# A two-helix minibinder against a DUF2513 protein

The target is a DUF2513 domain-containing protein from a Blastocatellia bacterium. Its binding site is a largely helical surface near the end of the chain, where nonpolar side chains such as Leu, Val and Ile lie among polar and charged ones.

Target sequence: MDVYHKVLAKLYDEAGGKDSARVDLTDILKREGFLPSIDSISGYLIGESWVTETDRKHVVKLTHWGIAEAKRTIAGAPDKNQIVQKESNRLLASLREVQIMTEEFAVTPAADKLERIEGAASEIVTIIGRIKSNM

Starting binder sequence: MSEKTKELVKSWLKTLKEARKEVENAQKRLRRNREENSEESEEYFKYRLERIAEKLVKRLDEIKKEMS

The two are predicted to dock like this:
């Protein structure tokens, strides 16, 4: 994913996916380590019609075209950080579920309960593998 | 349920509770260190996740062996 699509995806996230939000490009580029290129990046985003200028320098609004391009970027090349956060939250939820299942197993042991716990543990290992693959 | 099985289940529950705490702590540390652009936090998180997976598999295998 090139720098322009990376910045566009961050703009989309900051704007909450809306063309009505005013977003400061300076804050995004400082965070992403691209601040020295702000004039070049800004010019590219405007030239592609992905953003419009506001009355304040480097404060922009997404266009409908920018929103559509950001959605394609996000869908076609998922952000590894977003995947890691989503799967980490799934991991926590799955660990909590297995804890509850194990507590119920401890009260009334049964083979079908152990099979369910084994399946849930296997899912946890799979989630860990996906997290590691996206770091 | 046998006393050995009860101890293994208790150990399994302890492992799950510790794993949840470790993931929560590592997730918070990763978020803070991303603001500081630290690669060390990502490697630490990967290491802790691998350790969690190994412990879960080991403990479950122990329980399965005792539940014949």
């Amino acid at each position: 994913m090139d720098v322009y699509h990376k910045v566009l995806a961050k703009l989309y996230d900051e704007a909450g996916g809306k063309d009505s939000a005013r977003v400061d490009l300076t804050d995004i580029l400082k965070r992403e380590g691209f601040l020295p290129s702000i004039d070049s990046i800004s010019g590219y985003l405007i030239g592609e019609s992905w953003v419009t200028e506001t009355d304040r320098k480097h404060v922009v609004k997404l266009t409908h075209w920018g929103i559509a391009e950001a959605k394609r970027t996000i869908a076609g090349a998922p952000d590894k950080n977003q995947i890691v956060q989503k799967e980490s939250n799934r991991l926590l939820a799955s660990l909590r579920e297995v804890q509850i299942m194990t507590e119920e197993f401890a009260v009334t042991p049964a083979a079908d309960k152990l099979e369910r716990i084994e399946g849930a543990a296997s899912e946890i290992v799979t989630i860990i593998g996906r997290i590691k693959s996206n770091m | 349920m046998s006393e050995k099985t009860k101890e293994l289940v208790k150990s399994w529950l302890k492992t799950l509770k510790e794993a949840r705490k470790e993931v929560e702590n590592a997730q918070k540390r990763l978020r803070r260190n991303r603001e500081e652009n630290s690669e060390e936090s990502e490697e630490y998180f990967k290491y802790r996740l691998e350790r969690i997976a190994e412990k879960l598999v080991k403990r479950l295998d122990e329980i399965k062996k005792e539940m014949s």

The binder has 68 residues, so any residue numbered higher belongs to the target. Its first helix runs along the target from Asn81 to Phe105, and its second lies mainly against the stretch from Leu114 to Met135. All structures and binding outcomes here are computed predictions, and none comes from an experiment.

Each variant mutates the baseline, meaning the best binder so far, and is compared with it.

## The first helix and its surroundings

Should Ser11→Ile be adopted, the target is predicted to be held more tightly. Neither side chain makes steady contact with the target, and the binder's Leu13 loses its packing against Glu103, so the contacts do not explain the gain. Isoleucine is somewhat better suited to a helix than serine and may steady the binder's own fold. Ile11 enters the baseline.

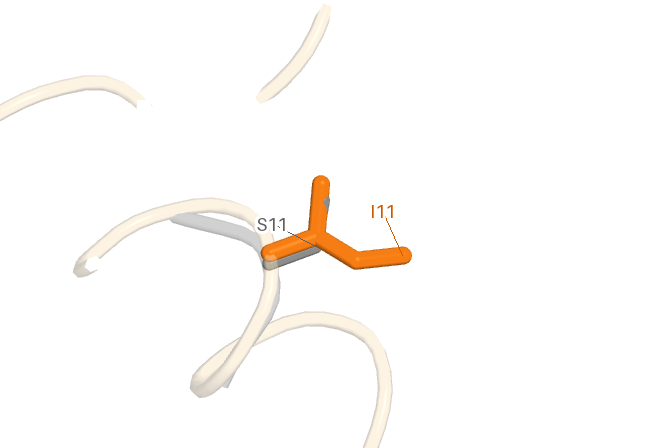
Ser11→Ile, with the old side chain in gray and the new one in orange; target residues, blue in these close-ups, are too distant to appear here. In every panel, a dashed line is a polar contact in that particular model; some don't hold up in repeat predictions, and the text doesn't count them.

The next variant combines Arg20→Gly and Ala53→Glu, and it is predicted to be the stronger binder. In the first helix, Arg20 packs against the target's Leu95 and Arg96 and hydrogen-bonds to Gln99, but it also puts a positive charge beside that of Arg96. Glycine gives up these interactions, only grazing Leu92 and Leu95, and removes the like-charge pairing.

In the second helix, Glu53 rests on Val125, whereas alanine rests on Ile128. The binder's Leu13 also regains Glu103, and its Phe45 reaches Ile131. Relief of repulsion is a plausible cause, though the two mutations cannot be credited separately. Both are carried forward.

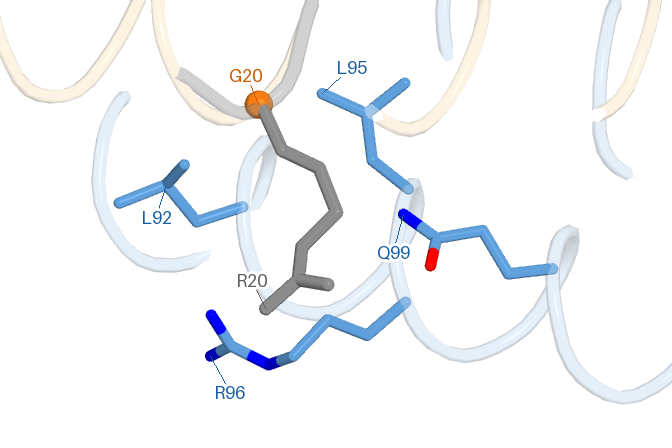
Arg20→Gly, shown with the target's Leu92, Leu95, Arg96 and Gln99.

## The second helix and the target's chain end

Lys46→Leu is predicted to destabilize the complex. Lys46 packs against the target's terminal Met135 and hydrogen-bonds to its backbone. Leucine packs against both Met135 and Lys132, but its side chain cannot form that bond. Nearby, Lys132 trades its salt bridge with the binder's Glu50 for one with Glu53, and Phe45 loses Ile131. Extra nonpolar contact apparently fails to repay the lost polar anchor and the rearrangement around it. Lys46 stays.

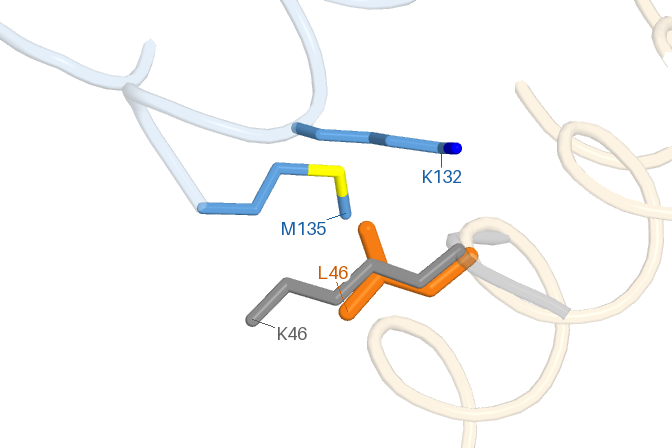
Lys46→Leu beside the target's Lys132 and Met135.

With Glu42→Asp and Glu53→Asp together, engagement with the target is predicted to fade sharply. Each mutation keeps the negative charge while shortening the side chain by one methylene group. Position 42 still packs against Met135 and position 53 against Val125, and the only contact lost is the packing of the binder's Glu50 on Lys132. That hardly explains so large a drop. Aspartate is a poorer helix former than glutamate, so the pair may unsettle the second helix. Neither is kept.

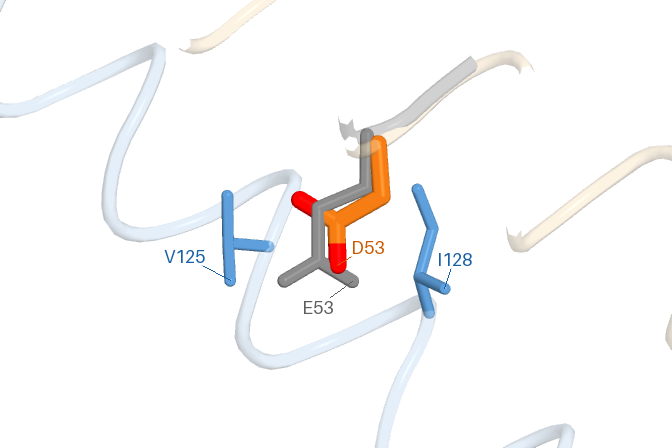
Glu53→Asp with the target's Val125 and Ile128.

Swap in Glu50→Asp, and the modelled binding stays about level with the baseline. Glutamate both packs against Lys132 and forms a salt bridge with it, while aspartate keeps only the bridge. The packing therefore seems dispensable, which also makes it an unlikely explanation for the preceding drop. The baseline retains Glu50.

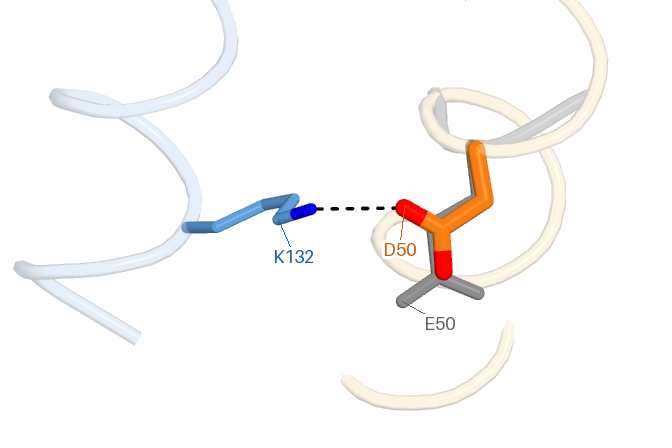
Glu50→Asp next to the target's Lys132.

## The central contacts and their charged borders

With Trp12→Phe, Gly20→Glu and Lys64→Val, the binder is expected to bind more tightly. Phe12 fills the same patch as tryptophan, against the target's Val98, Thr102 and Ile117, although it cannot hydrogen-bond to Thr102. Glu20 packs against Arg96, forms a salt bridge with it and restores the hydrogen bond to Gln99. A position that begins with the same charge as Arg96 now complements it.

Val64 gives up lysine's salt bridge with Glu118 but still packs there and adds Leu114, while the binder's Leu60 gains Ile117. Better charge pairing and closer nonpolar packing may both contribute, but no mutation is tested alone. All three join the baseline.

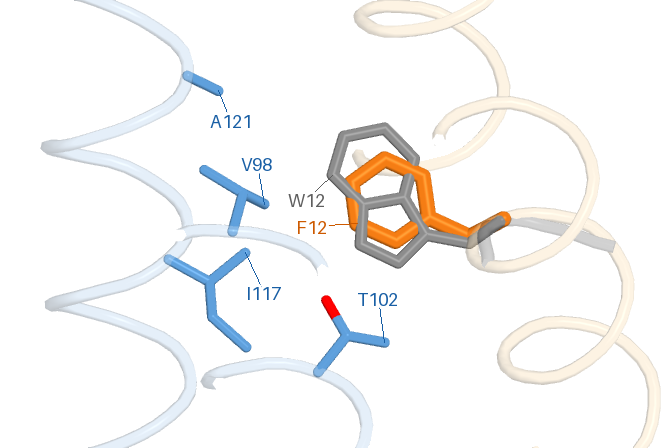
Trp12→Phe among the target's Val98, Thr102, Ile117 and Ala121.

Should Glu50→Ile and Glu53→Leu be adopted, the predicted hold on the target weakens. Leu53 adds Ile128 to the existing contact with Val125, and farther off the binder's Arg34 settles against Asn81. Ile50, however, cannot form a salt bridge and scarcely reaches Lys132. Since aspartate is tolerated at position 50, the loss of negative charge near Lys132 is a reasonable suspect, although the change at position 53 may share responsibility. Both glutamates remain.

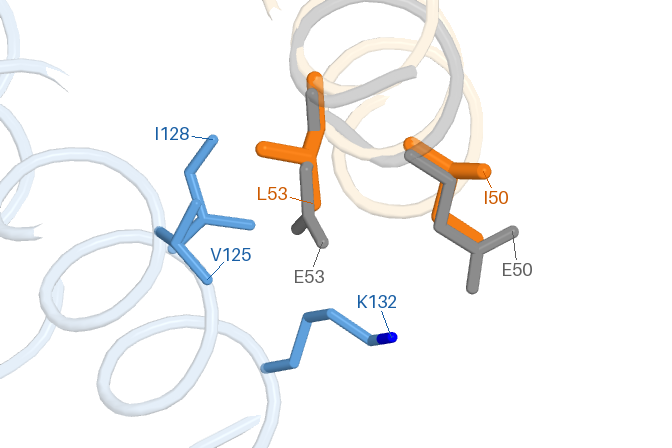
Glu53→Leu and Glu50→Ile facing the target's Val125, Ile128 and Lys132.

A variant with Met1→Leu and Glu24→Leu is computed to be neither appreciably stronger nor weaker than the baseline. At the binder's tip, Met1 packs against the target's Ala106 and Pro109, and leucine keeps only Pro109. Leu24 preserves glutamate's packing on Leu92 but forfeits its salt bridge with Arg96. That bridge may matter little while the binder's Glu20 is available to the same arginine. Neither mutation is carried forward.

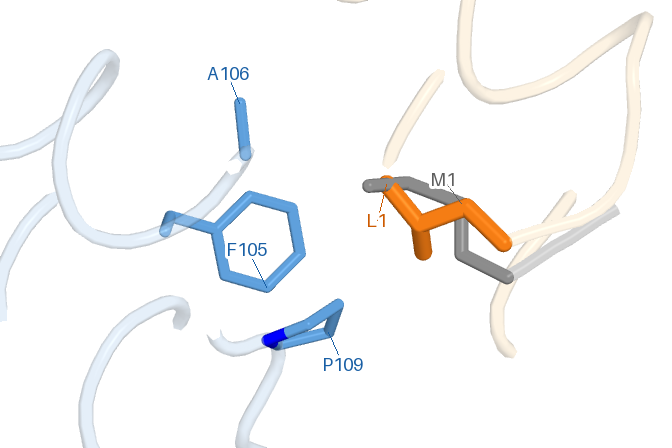
Met1→Leu near the target's Phe105, Ala106 and Pro109.

Glu50→Asp paired with Lys65→Glu leaves the predicted stability of the complex essentially unchanged. Asp50 again keeps the salt bridge to Lys132 without the packing. Position 65 has no steady target contact with either side chain, which probably explains why its charge can be reversed. The baseline stands.

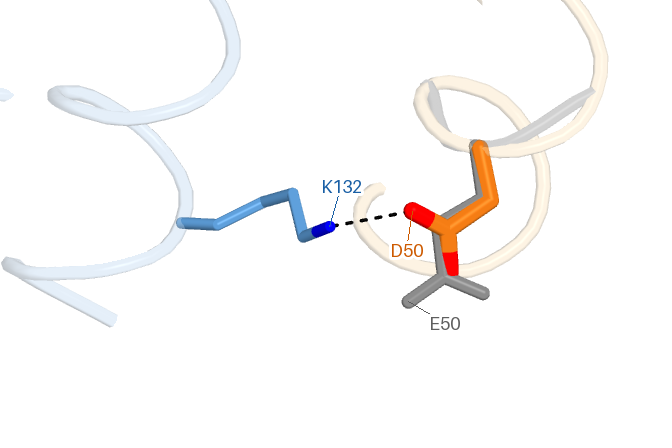
Glu50→Asp and the target's Lys132.

Given Leu16→Trp, Arg31→Asn and Phe45→Glu, the binder's predicted engagement with the target falls steeply. Leu16 fits against Val98 and Gln99. The much larger tryptophan also reaches Leu95, Thr102 and Ile124, and hydrogen-bonds to Thr102. Asn31 loses arginine's faint contact with Gln85. Glu45 keeps Met135 but loses Ile131, replacing an aromatic ring with a charge beside nonpolar residues.

The effects spread through the binder. Val9 gains Ala106, Val23 gains Leu95 and Lys46 gains Lys132, but Phe12 loses Val98, Leu49 loses Ile128 and Leu60 loses Ile117. Tryptophan may wedge the helices away from their nonpolar partners, and Glu45 may suit its surroundings poorly, though their effects cannot be separated. A residue can evidently gain contacts while the whole interface fares worse. All three mutations are discarded.

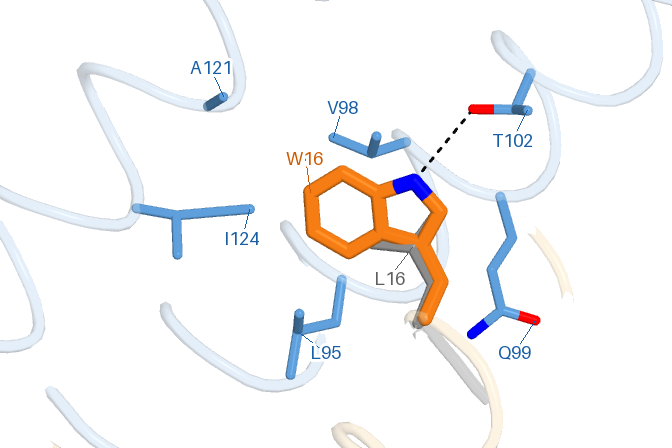
Leu16→Trp amid the target's Leu95, Val98, Gln99, Thr102, Ala121 and Ile124.

## The rim of the interface

Swap in Met1→Leu, Lys17→Arg and Asp61→Gly, and the binder is predicted to bind much like the baseline. Leu1 keeps Pro109 and exchanges Ala106 for Phe105. Lys17 only brushes Gln99, whereas Arg17 forms a salt bridge with Glu103. Position 61 has no steady target contact before or after. The new bridge brings no net benefit here, and none of the mutations is kept.

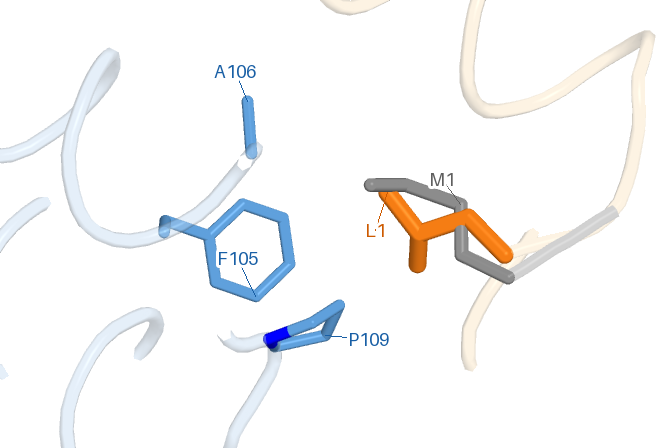
Met1→Leu with the target's Phe105, Ala106 and Pro109.

With Met1→Leu and Lys10→Ala, the binder is expected to bind about as tightly as before. Leu1 again lies against Phe105 and Pro109, one nonpolar side chain standing in for another. Neither lysine nor alanine at position 10 makes steady contact with the target, so there is little to lose. The baseline is unchanged.

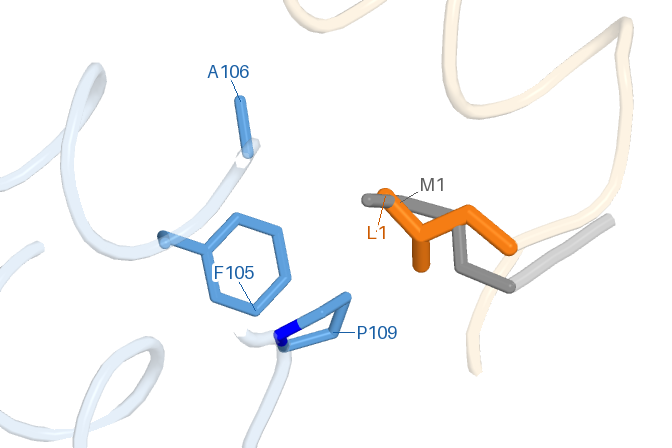
Met1→Leu alongside the target's Phe105, Ala106 and Pro109.

Should Glu24→Leu be adopted alone, the modelled grip on the target stays about the same. Packing on Leu92 persists and the salt bridge with Arg96 disappears. With no accompanying mutation to mask a cost, this suggests that the bridge is expendable, or that leucine's nonpolar contact makes up for it. Glu24 stays.

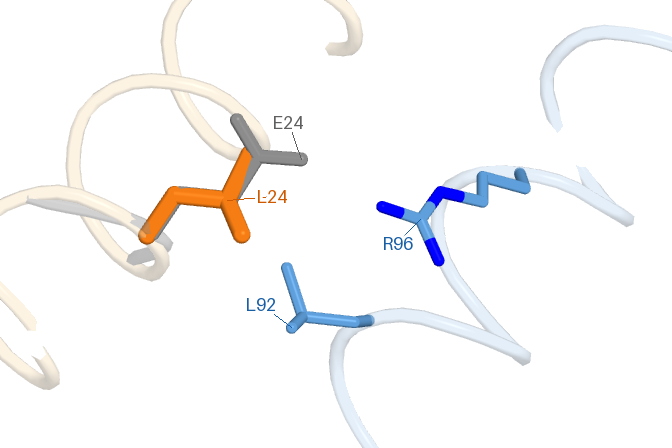
Glu24→Leu beside the target's Leu92 and Arg96.

Built from the baseline with no other change, the Met1→Leu variant is predicted to be neither stronger nor weaker. Its contacts shift from Ala106 and Pro109 to Phe105 and Pro109. The binder's end, which lies outside the helix, seems able to accommodate either side chain. Met1 is retained.

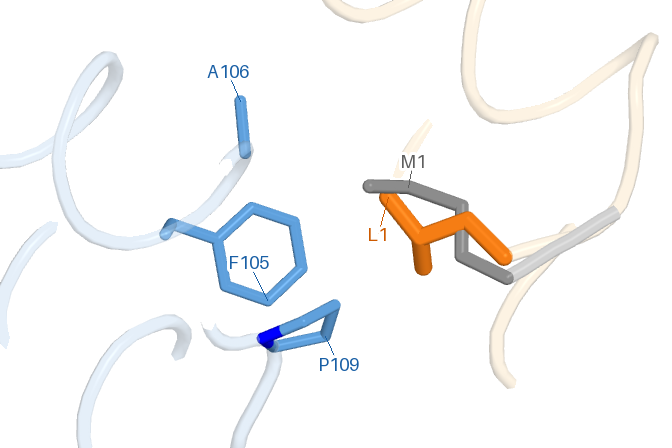
Met1→Leu against the target's Phe105, Ala106 and Pro109.

Lys17→Arg on its own leaves the modelled complex about as stable as before. Arginine again replaces a glancing contact with Gln99 by a salt bridge to Glu103. Charged groups at an interface's edge give up favorable contact with water when they pair, which may cancel the benefit. Lys17 remains.

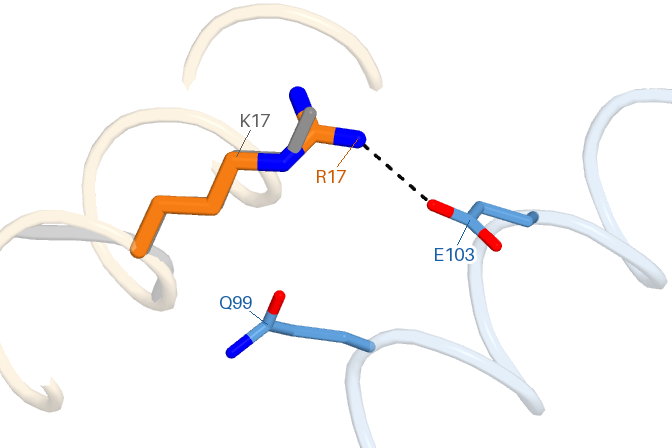
Lys17→Arg with the target's Gln99 and Glu103.

Under Arg34→Ser and Glu50→Asp, predicted engagement with the target holds roughly steady. Arg34 only skims Asn81 and Gln85, and serine's lack of steady contact appears to cost little. Asp50 once more preserves the salt bridge with Lys132. Neither mutation is adopted.

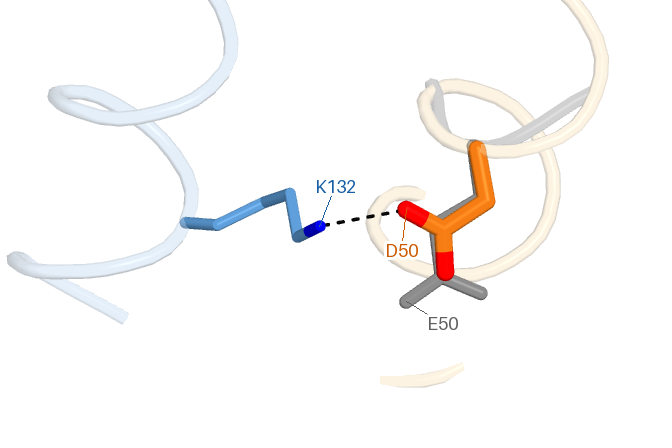
Glu50→Asp facing the target's Lys132.

## The interface as a whole

The best design carries Ser11→Ile, Trp12→Phe, Arg20→Glu (by way of glycine), Ala53→Glu and Lys64→Val. It is predicted to bind far better than the starting binder, and its interface is modelled with confidence.

Final binder sequence: MSEKTKELVKIFLKTLKEAEKEVENAQKRLRRNREENSEESEEYFKYRLERIEEKLVKRLDEIVKEMS

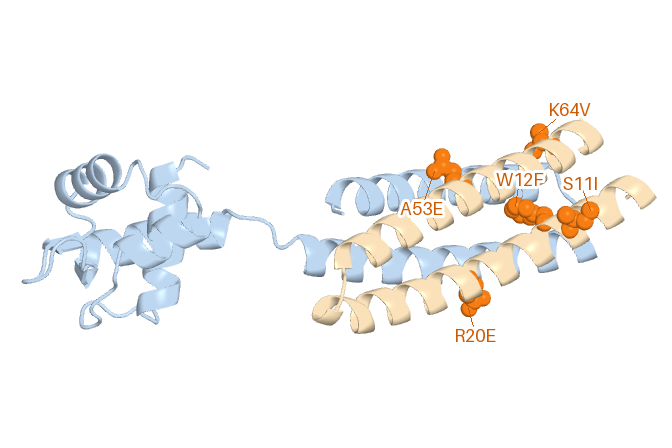
The whole final complex, with the target in pale blue, the binder in pale orange and the side chains that differ from the start as orange spheres.

The predictions favor a well-fitted nonpolar core. On the binder's first helix, Phe12 and Leu16 cover the region around the target's Val98, flanked by Val9, Leu13, Ala19 and Val23. On the second, Phe45 and Leu49 meet Ile131 and Ile128, while Leu60, Ile63, Val64 and Met67 cover the area around Leu114 and Ile117. Many of these positions are never mutated, so their roles are inferred from contacts. Isoleucine is favored over serine at position 11, although it makes no steady target contact.

Around that core, the predictions favor glutamate at position 20 opposite the target's Arg96, either acidic residue at 50 opposite Lys132, and lysine at 46 for the backbone of Met135. Glutamate at 42 and 53 is the best-supported choice. The substitutions tried at positions 1, 10, 17, 24, 34, 61 and 65 make little difference, even when a salt bridge is gained or lost.

The computed outcomes argue against leucine at 46, shortening both 42 and 53 to aspartate, making both 50 and 53 nonpolar, and the combination of a bulky residue at 16, asparagine at 31 and a charge at 45. More tentatively, they discourage a positive charge at position 20, beside the target's Arg96.